The target is the ribosomal subunit interface protein from Entomospira. The site in question spans two of its helices and the neighboring strand and loops, where hydrophobic side chains lie among lysines and histidines.

Target sequence: MEIEMSGVHYHISSATKEHIYKKTQHFEKMGHLLDRIHISIKASNTSGHESHEVHLHGKLAWHHAPAIDIYRTSDNLWGAIDDTFEAFSIALNKHKHKHKDIHHERILFDDEHA

The starting design is a helical minibinder of 88 residues: DEELEEEMIELIEQIMELLEENGGEEDEEYGYFFMTAAAIAANFFGIEEGDDEEERRRNRRRKRRYIREARRLLEELEKFVEEKKKSQ

Structure prediction before any mutation:
């Protein structure tokens, strides 16, 4: 899995980079299930208030999977980062349910439900 | 906790080996297995260590449930691959 970070007209501090790396550690343990996570941070000013838009782009190893794109905006940068990773995990579970319905008939009689 | 993580990593590796051996990365019929494995792994590795003993014990039980789910998924995949080979 590749992890990339970029700032769009924004310099990402070393502390913020380290925070992002800590958040990605458990996704690294997923091995080859994930191809890439890309974190993009863009500064935004509205009415004199500084805020940040965080974009998380995740790509799975399965070529037919749609890319997962999460956007969160906040004046709390680290909170927005945390929220994108939480939303990414939720999105993975949503995709699981969609494909479970399609697959259900083929393994119905062999599948043991918990 | 390190034992549970090693066990999950091993299960994921076995699932991925089967998927790779059968061209599953490009085959729509394997999508359920890819997406379910990704969700299970994300949930398992997202469980943080607890702050006290009761929380740690609860989280350890949650981790064991995801390991059981991964084992079931591996068994389902093994059956699916075998059935697909018979239809070829």
């Amino acid at each position: 899995m590749e992890i990339e970070m970029s700032g769009v007209h924004y310099h990402i501090s070393s502390a913020t980079k380290e925070h992002i790396y800590k958040k990605t550690q458990h996704f690294e343990k997923m091995g080859h299930l994930l191809d890439r996570i890309h974190i993009s941070i863009k500064a935004s000013n509205t009415s004199g208030h500084e805020s940040h838009e965080v974009h998380l782009h995740g790509k799975l190893a399965w070529h037919h999977a749609p890319a997962i794109d999460i956007y969160r905006t906040s004046d709390n940068l680290w909170g927005a980062i945390d929220d994108t990773f939480e939303a990414f995990s939720i999105a993975l579970n949503k995709h699981k349910h969609k494909h479970k319905d399609i697959h259900h008939e083929r393994i119905l009689f062999d599948d043991e439900h918990a | 906790d390190e034992e549970l993580e090693e066990e999950m990593i091993e299960l994921i590796e076995q699932i991925m080996e089967l998927l790779e051996e059968n061209g599953g990365e490009e085959d729509e019929e394997y999508g359920y297995f890819f997406m379910t494995a990704a969700a299970i792994a994300a949930n398992f590795f997202g469980i943080e260590e607890g702050d006290d003993e009761e929380e740690r014990r609860r989280n350890r039980r949650r981790k064991r449930r995801y390991i059981r789910e991964a084992r079931r998924l591996l068994e389902e995949l093994e059956k699916f691959v075998e059935e697909k080979k018979k239809s070829q």

Binder helix 2 makes most of the initial contacts, lying against target M30, L33, L60, W62 and K96, while helix 1 meets target K29, H32 and L33. All complexes here are modeled and all binding outcomes predicted from them, with nothing measured. Each candidate is built from, and compared with, the best design so far, called the working design.

## Candidate 1: E76H

E76H makes no real difference in silico. In helix 3, the glutamate has no lasting target contact, and the histidine rests against target E105. That peripheral contact apparently adds little, and the starting design stays.

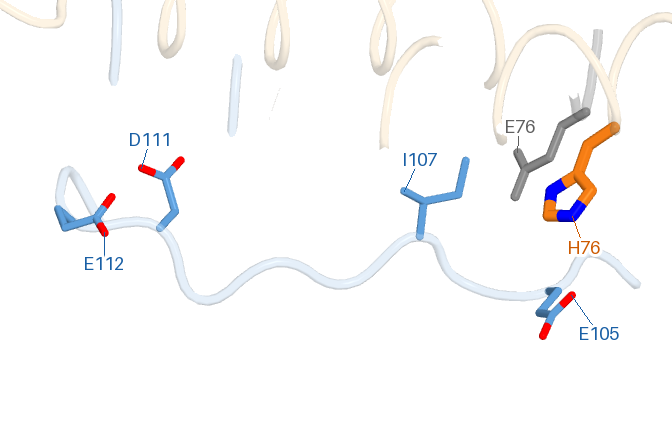
E76H is shown with the old side chain in gray, the new one in orange, and target E105, I107, D111 and E112 in blue. Only one of the repeated predictions is pictured each time, with dashes for its possible hydrogen bonds; only those that persist from model to model count as bonds in the text.

## Candidate 2: E5K/Y32E/F45V/E69N

E5K/Y32E/F45V/E69N is strongly disfavored by the calculation and is dropped. Beforehand, binder E5 forms a salt bridge with target K29, binder Y32 lies against target K100 and H103, binder F45 covers target H26 and K29, and binder E69 grazes target K96. The variant cannot be placed reliably. Charge reversal and lost aromatic surface are plausible causes, but cannot be separated.

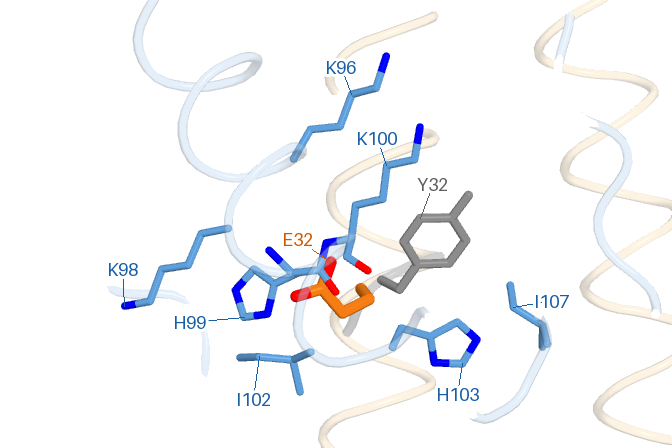
Y32E is overlaid on the earlier pose, near target H99, K100 and H103.

## Candidate 3: M35D

M35D underperforms badly in silico and is discarded. The helix 2 methionine nestles among target L60, W62, H95 and H99, whereas the aspartate variant has no dependable pose. A short, charged side chain probably pays to shed water here without replacing the nonpolar packing.

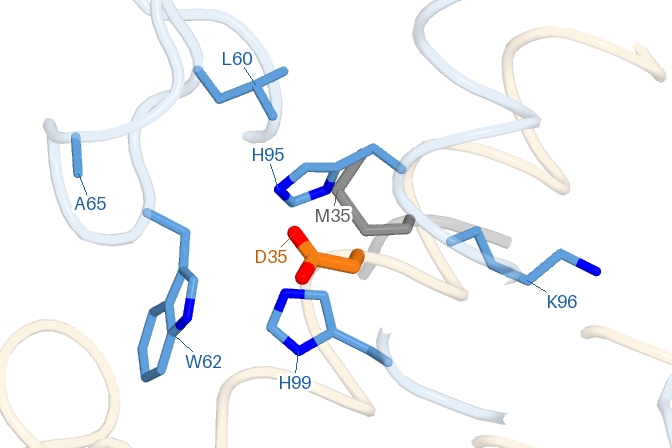
M35D is shown among target L60, W62, H95 and H99.

## Candidate 4: F33L

The calculation is indifferent to F33L, so it is not kept. Neither side chain at this helix 2 position steadily touches the target. The pose shifts, bringing binder F34 onto target L60 and A65 but costing the binder loop its hydrogen bonds to target H63 and H64, perhaps an even trade.

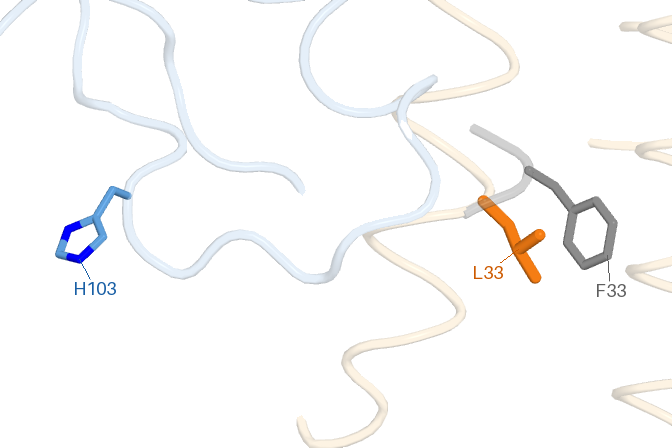
F33L is shown with target H103.

## Candidate 5: A38V

A38V is favored by the calculation and enters the working design. The helix 2 alanine only brushes target M30, L33, L60 and L92, while valine sits firmly against L33 and L92. Its extra methyl groups likely fill a hydrophobic gap. The binder also resettles, and its E13 gains a hydrogen bond to target H32.

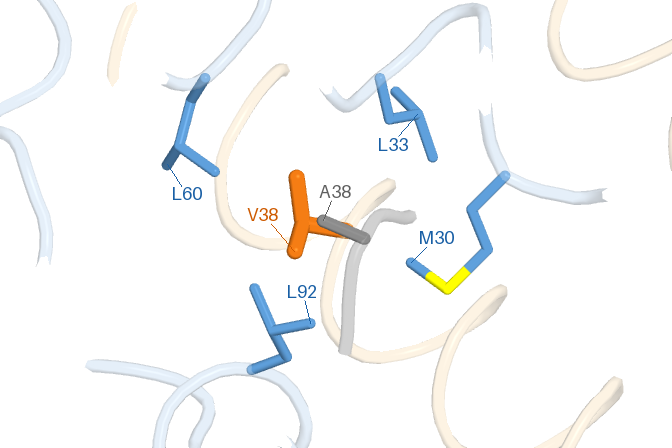
A38V is shown with target M30, L33, L60 and L92.

## Candidate 6: I9M/F34K/F45S/E83I

With I9M/F34K/F45S/E83I, the design falls far behind in silico and is set aside. No trustworthy pose emerges. In the working design, binder F34 contacts target L33, L60, W62 and A65, and binder F45 contacts target K29 and M30; the other two positions make little or no contact. Making both aromatics polar may strip away important packing, though neither change is isolated.

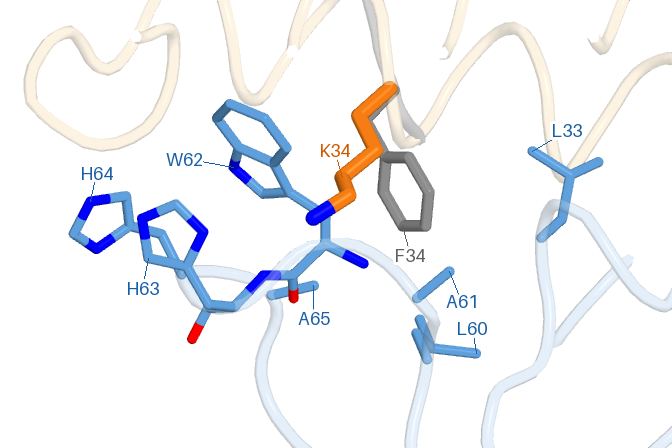
F34K is overlaid on the earlier pose, beside target L33, L60, W62 and A65.

## Candidate 7: I9K

I9K comes out about level in the calculation and is not adopted. The helix 1 isoleucine scarcely reaches target K29 and H32. Lysine lies along K29, but the pose moves and hydrogen bonds to target H32 and N93 disappear, possibly canceling the gain.

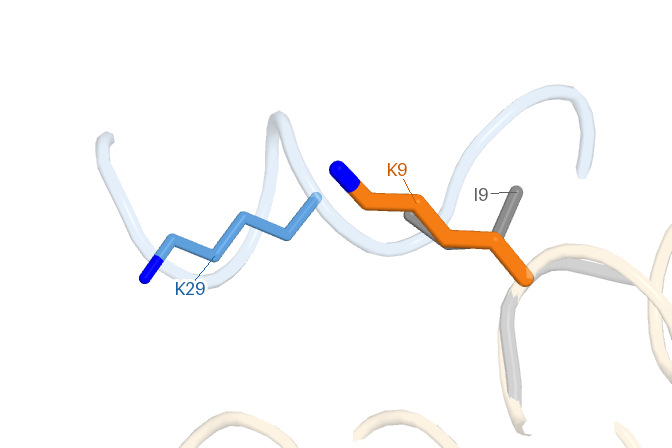
I9K is shown beside target K29, with the old binder overlaid on the new pose.

## Candidate 8: I9Y

I9Y outperforms the working design in silico and is carried forward with A38V. Where isoleucine makes only glancing contact, tyrosine leans on target H32 and hydrogen bonds to the backbone of target K29. A ring tipped with a hydroxyl seems well suited to this partly polar edge.

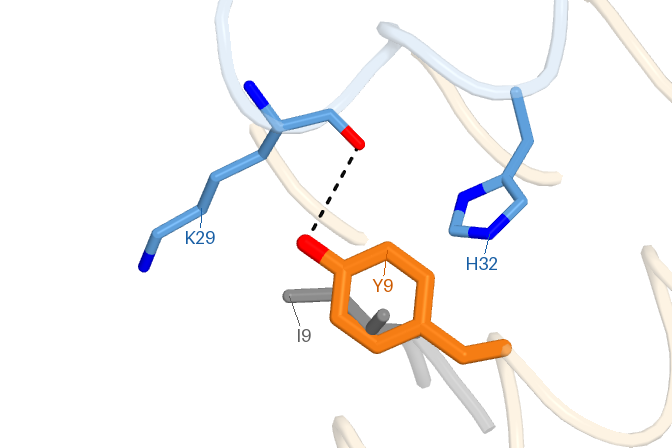
I9Y is shown with target K29 and H32.

## Candidate 9: G31M

G31M is disfavored by the calculation, so the working design stands. The helix 2 glycine hardly meets target W62, while methionine reaches target W62, H64, A65 and P66. However, the pose shifts, and binder Y32, M35 and A42 lose their respective contacts with target K98, K96 and N93. Those losses may outweigh the local gain.

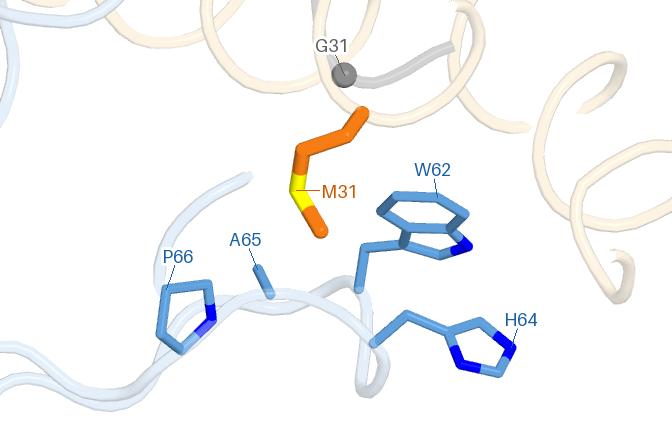
G31M is shown with target W62, H64, A65 and P66.

## Candidate 10: E5H

E5H underperforms by a wide margin in silico and is rejected. The helix 1 glutamate both lies against target K29 and forms a salt bridge with it; histidine offers only a hydrogen bond. The binder also shifts, its M16 and Y30 leaving target W62. The charge pair probably helps hold helix 1 in position.

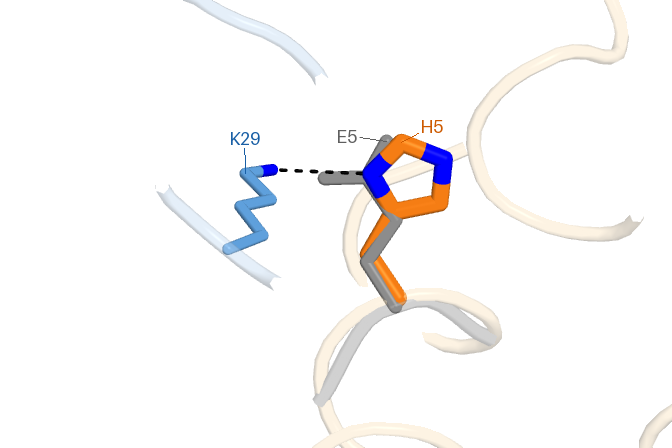
E5H is shown beside target K29, with the old binder overlaid on the new pose.

## Candidate 11: I12L

The calculation heavily disfavors I12L, and isoleucine stays. Both isomers contact target L33 from helix 1, although packing on target N93, K96 and K98 is reduced elsewhere. The contacts do not explain so large a penalty for moving a side-chain branch.

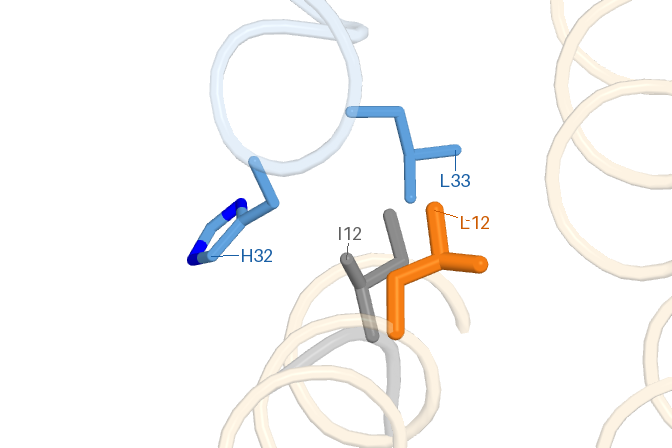
I12L is shown with target H32 and L33.

## Candidate 12: I12L/E13D/F34W/A42R

I12L/E13D/F34W/A42R fares far worse in silico and is abandoned. It has no reliable pose. The substitutions shorten binder E13, which hydrogen bonds to target H32, enlarge binder F34 beside target L60 and W62, and put a charge where binder A42 meets target M30, L92 and N93. Since I12L is damaging alone, the others cannot be judged.

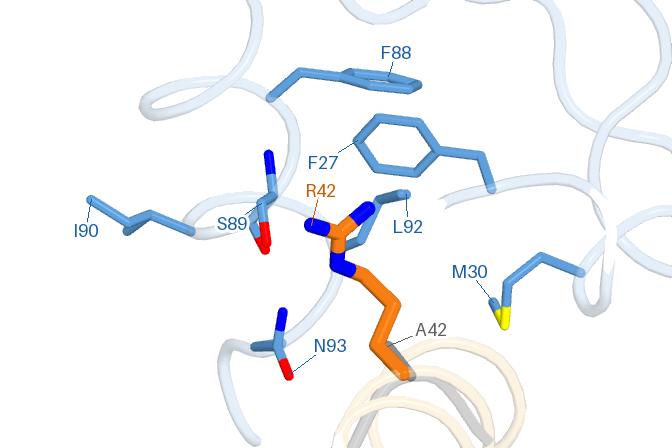
A42R is overlaid on the earlier pose, near target F27, M30, L92 and N93.

## Candidate 13: Y9A/E25L/E28N/M35D

Y9A/E25L/E28N/M35D is sharply disfavored by the calculation and goes no further. No convincing complex is modeled. Alanine removes the tyrosine that engages target K29 and H32, while binder E25 and E28 previously touch target H64 and, faintly, H99. M35D, replacing a methionine against target L60 and K96, could be enough by itself, given candidate 3.

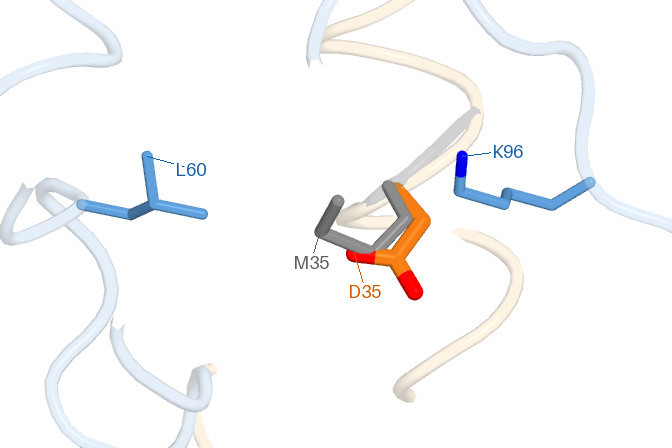
M35D is overlaid on the earlier pose, beside target L60 and K96.

## Candidate 14: I12E/L19W/G24A/A39G

I12E/L19W/G24A/A39G underperforms in silico and is not retained. Binder positions 12 and 19 still contact target L33 and W62, respectively, and binder positions 24 and 39 remain marginal. The pose shifts, with binder M16 and Y30 losing target W62. A carboxylate against leucine or a helix-loosening glycine could contribute, but the cause is unresolved.

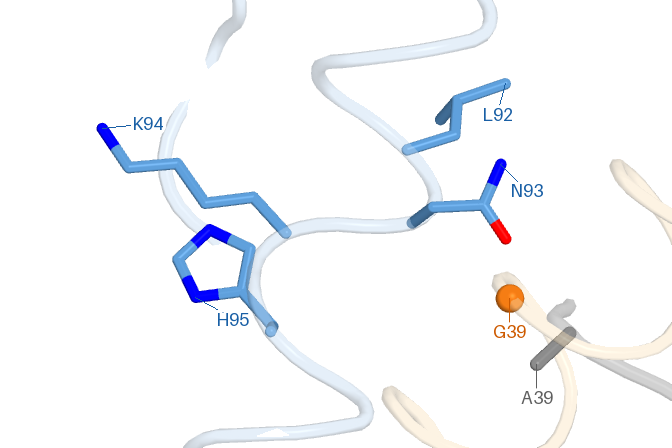
A39G is shown with target L92, N93, K94 and H95.

## Candidate 15: G31L/F34L/A42V/E69L

For G31L/F34L/A42V/E69L, the calculation returns a large setback, and nothing is kept. Binder L31 gains target W62, A65 and P66, and binder L69 finds target F109. Meanwhile, binder L34 loses target A65 and binder V42 loses target N93. The shifted pose also puts binder E29 near target D101, so repulsion may compound the lost packing.

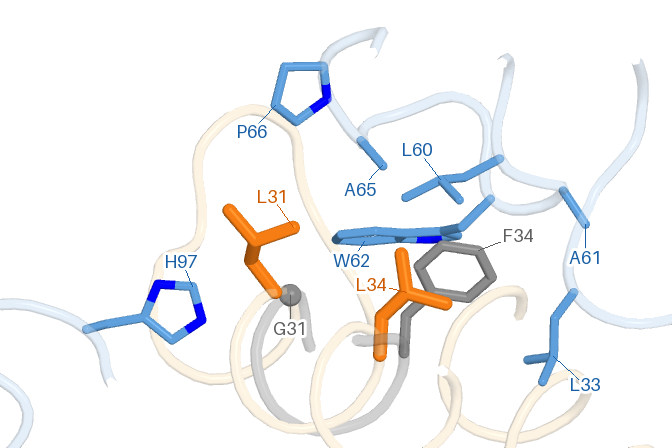
F34L and G31L are shown with target L33, L60, W62, A65 and P66.

## Candidate 16: G24E/G31M/A42L/E76D

G24E/G31M/A42L/E76D outperforms in silico, and all four substitutions join the working design. In helix 2, binder A42 contacts target M30, L92 and N93, whereas leucine spans target H26, F27, M30, S89 and L92. Binder M31 covers target W62, A65 and P66. Binder position 24 still only skims the target, and 76 stays clear.

Fuller packing by leucine is an appealing explanation, but no candidate isolates it. G31M is disfavored alone, so its effect may depend on context or simply be outweighed.

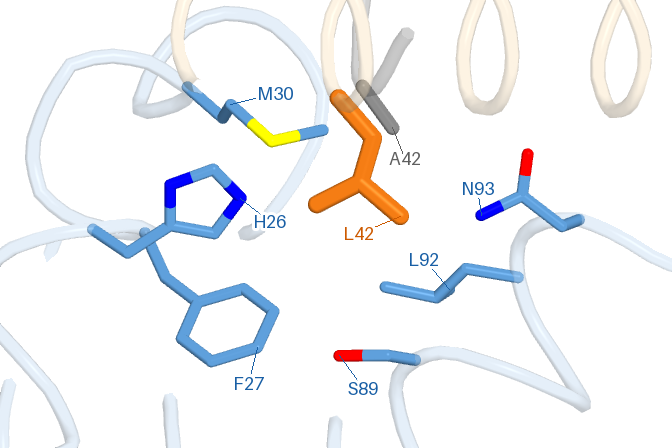
A42L is shown with target H26, F27, M30, S89, L92 and N93.

## Candidate 17: L19F/Y32E/L42M/F80Y

L19F/Y32E/L42M/F80Y is disfavored by the calculation and left behind. Binder F19 still touches target W62 but lacks the backbone hydrogen bond made with leucine there. Binder E32 gives up target H99, binder M42 loses target H26, and binder position 80 has no steady contact either way. Several small losses may add up.

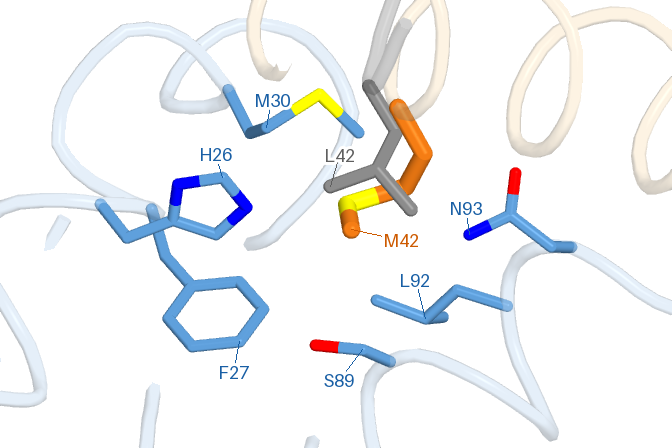
L42M is shown with target H26, F27, M30, S89 and L92.

## Candidate 18: R72K

R72K is neutral in silico, and arginine stays. Neither residue has a persistent target contact from helix 3, and the positive charge is preserved, which fits the result.

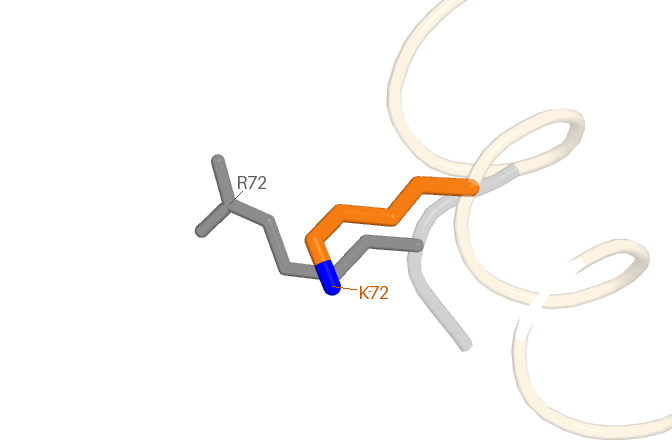
R72K is shown with no target residue close enough to draw.

## The resulting design and its interface

The overall best is candidate 16, carrying I9Y/G24E/G31M/A38V/A42L/E76D. It far outperforms the start in silico, and its interface is predicted with confidence.

Final sequence: DEELEEEMYELIEQIMELLEENGEEEDEEYMYFFMTAVAIALNFFGIEEGDDEEERRRNRRRKRRYIREARRLLEDLEKFVEEKKKSQ

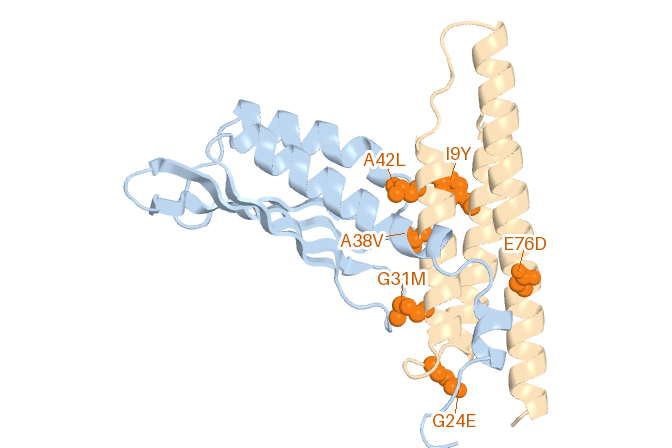
The final complex shows the target in pale blue, the binder in pale orange, and side chains that differ from the start as orange spheres.

The predictions favor a hydrophobic face on binder helix 2. That means methionine at 35 against target L60 and H95, and valine at 38 against target L33 and L92. Phenylalanine at 34 by target L60 and W62, and leucine at 42 by target F27 and M30, complete the face, though their support comes only from combined substitutions.

On binder helix 1, they favor glutamate at 5 to pair with target K29, tyrosine at 9 to combine packing with a hydrogen bond, and isoleucine over leucine at 12 against target L33. The isolated helix 3 changes offer no predicted gain.

The calculations argue against putting charge into the hydrophobic face or giving up the salt bridge to target K29. They favor added bulk where it appears to fill a gap, but not necessarily where it draws the binder away from the target helix carrying N93 and K96.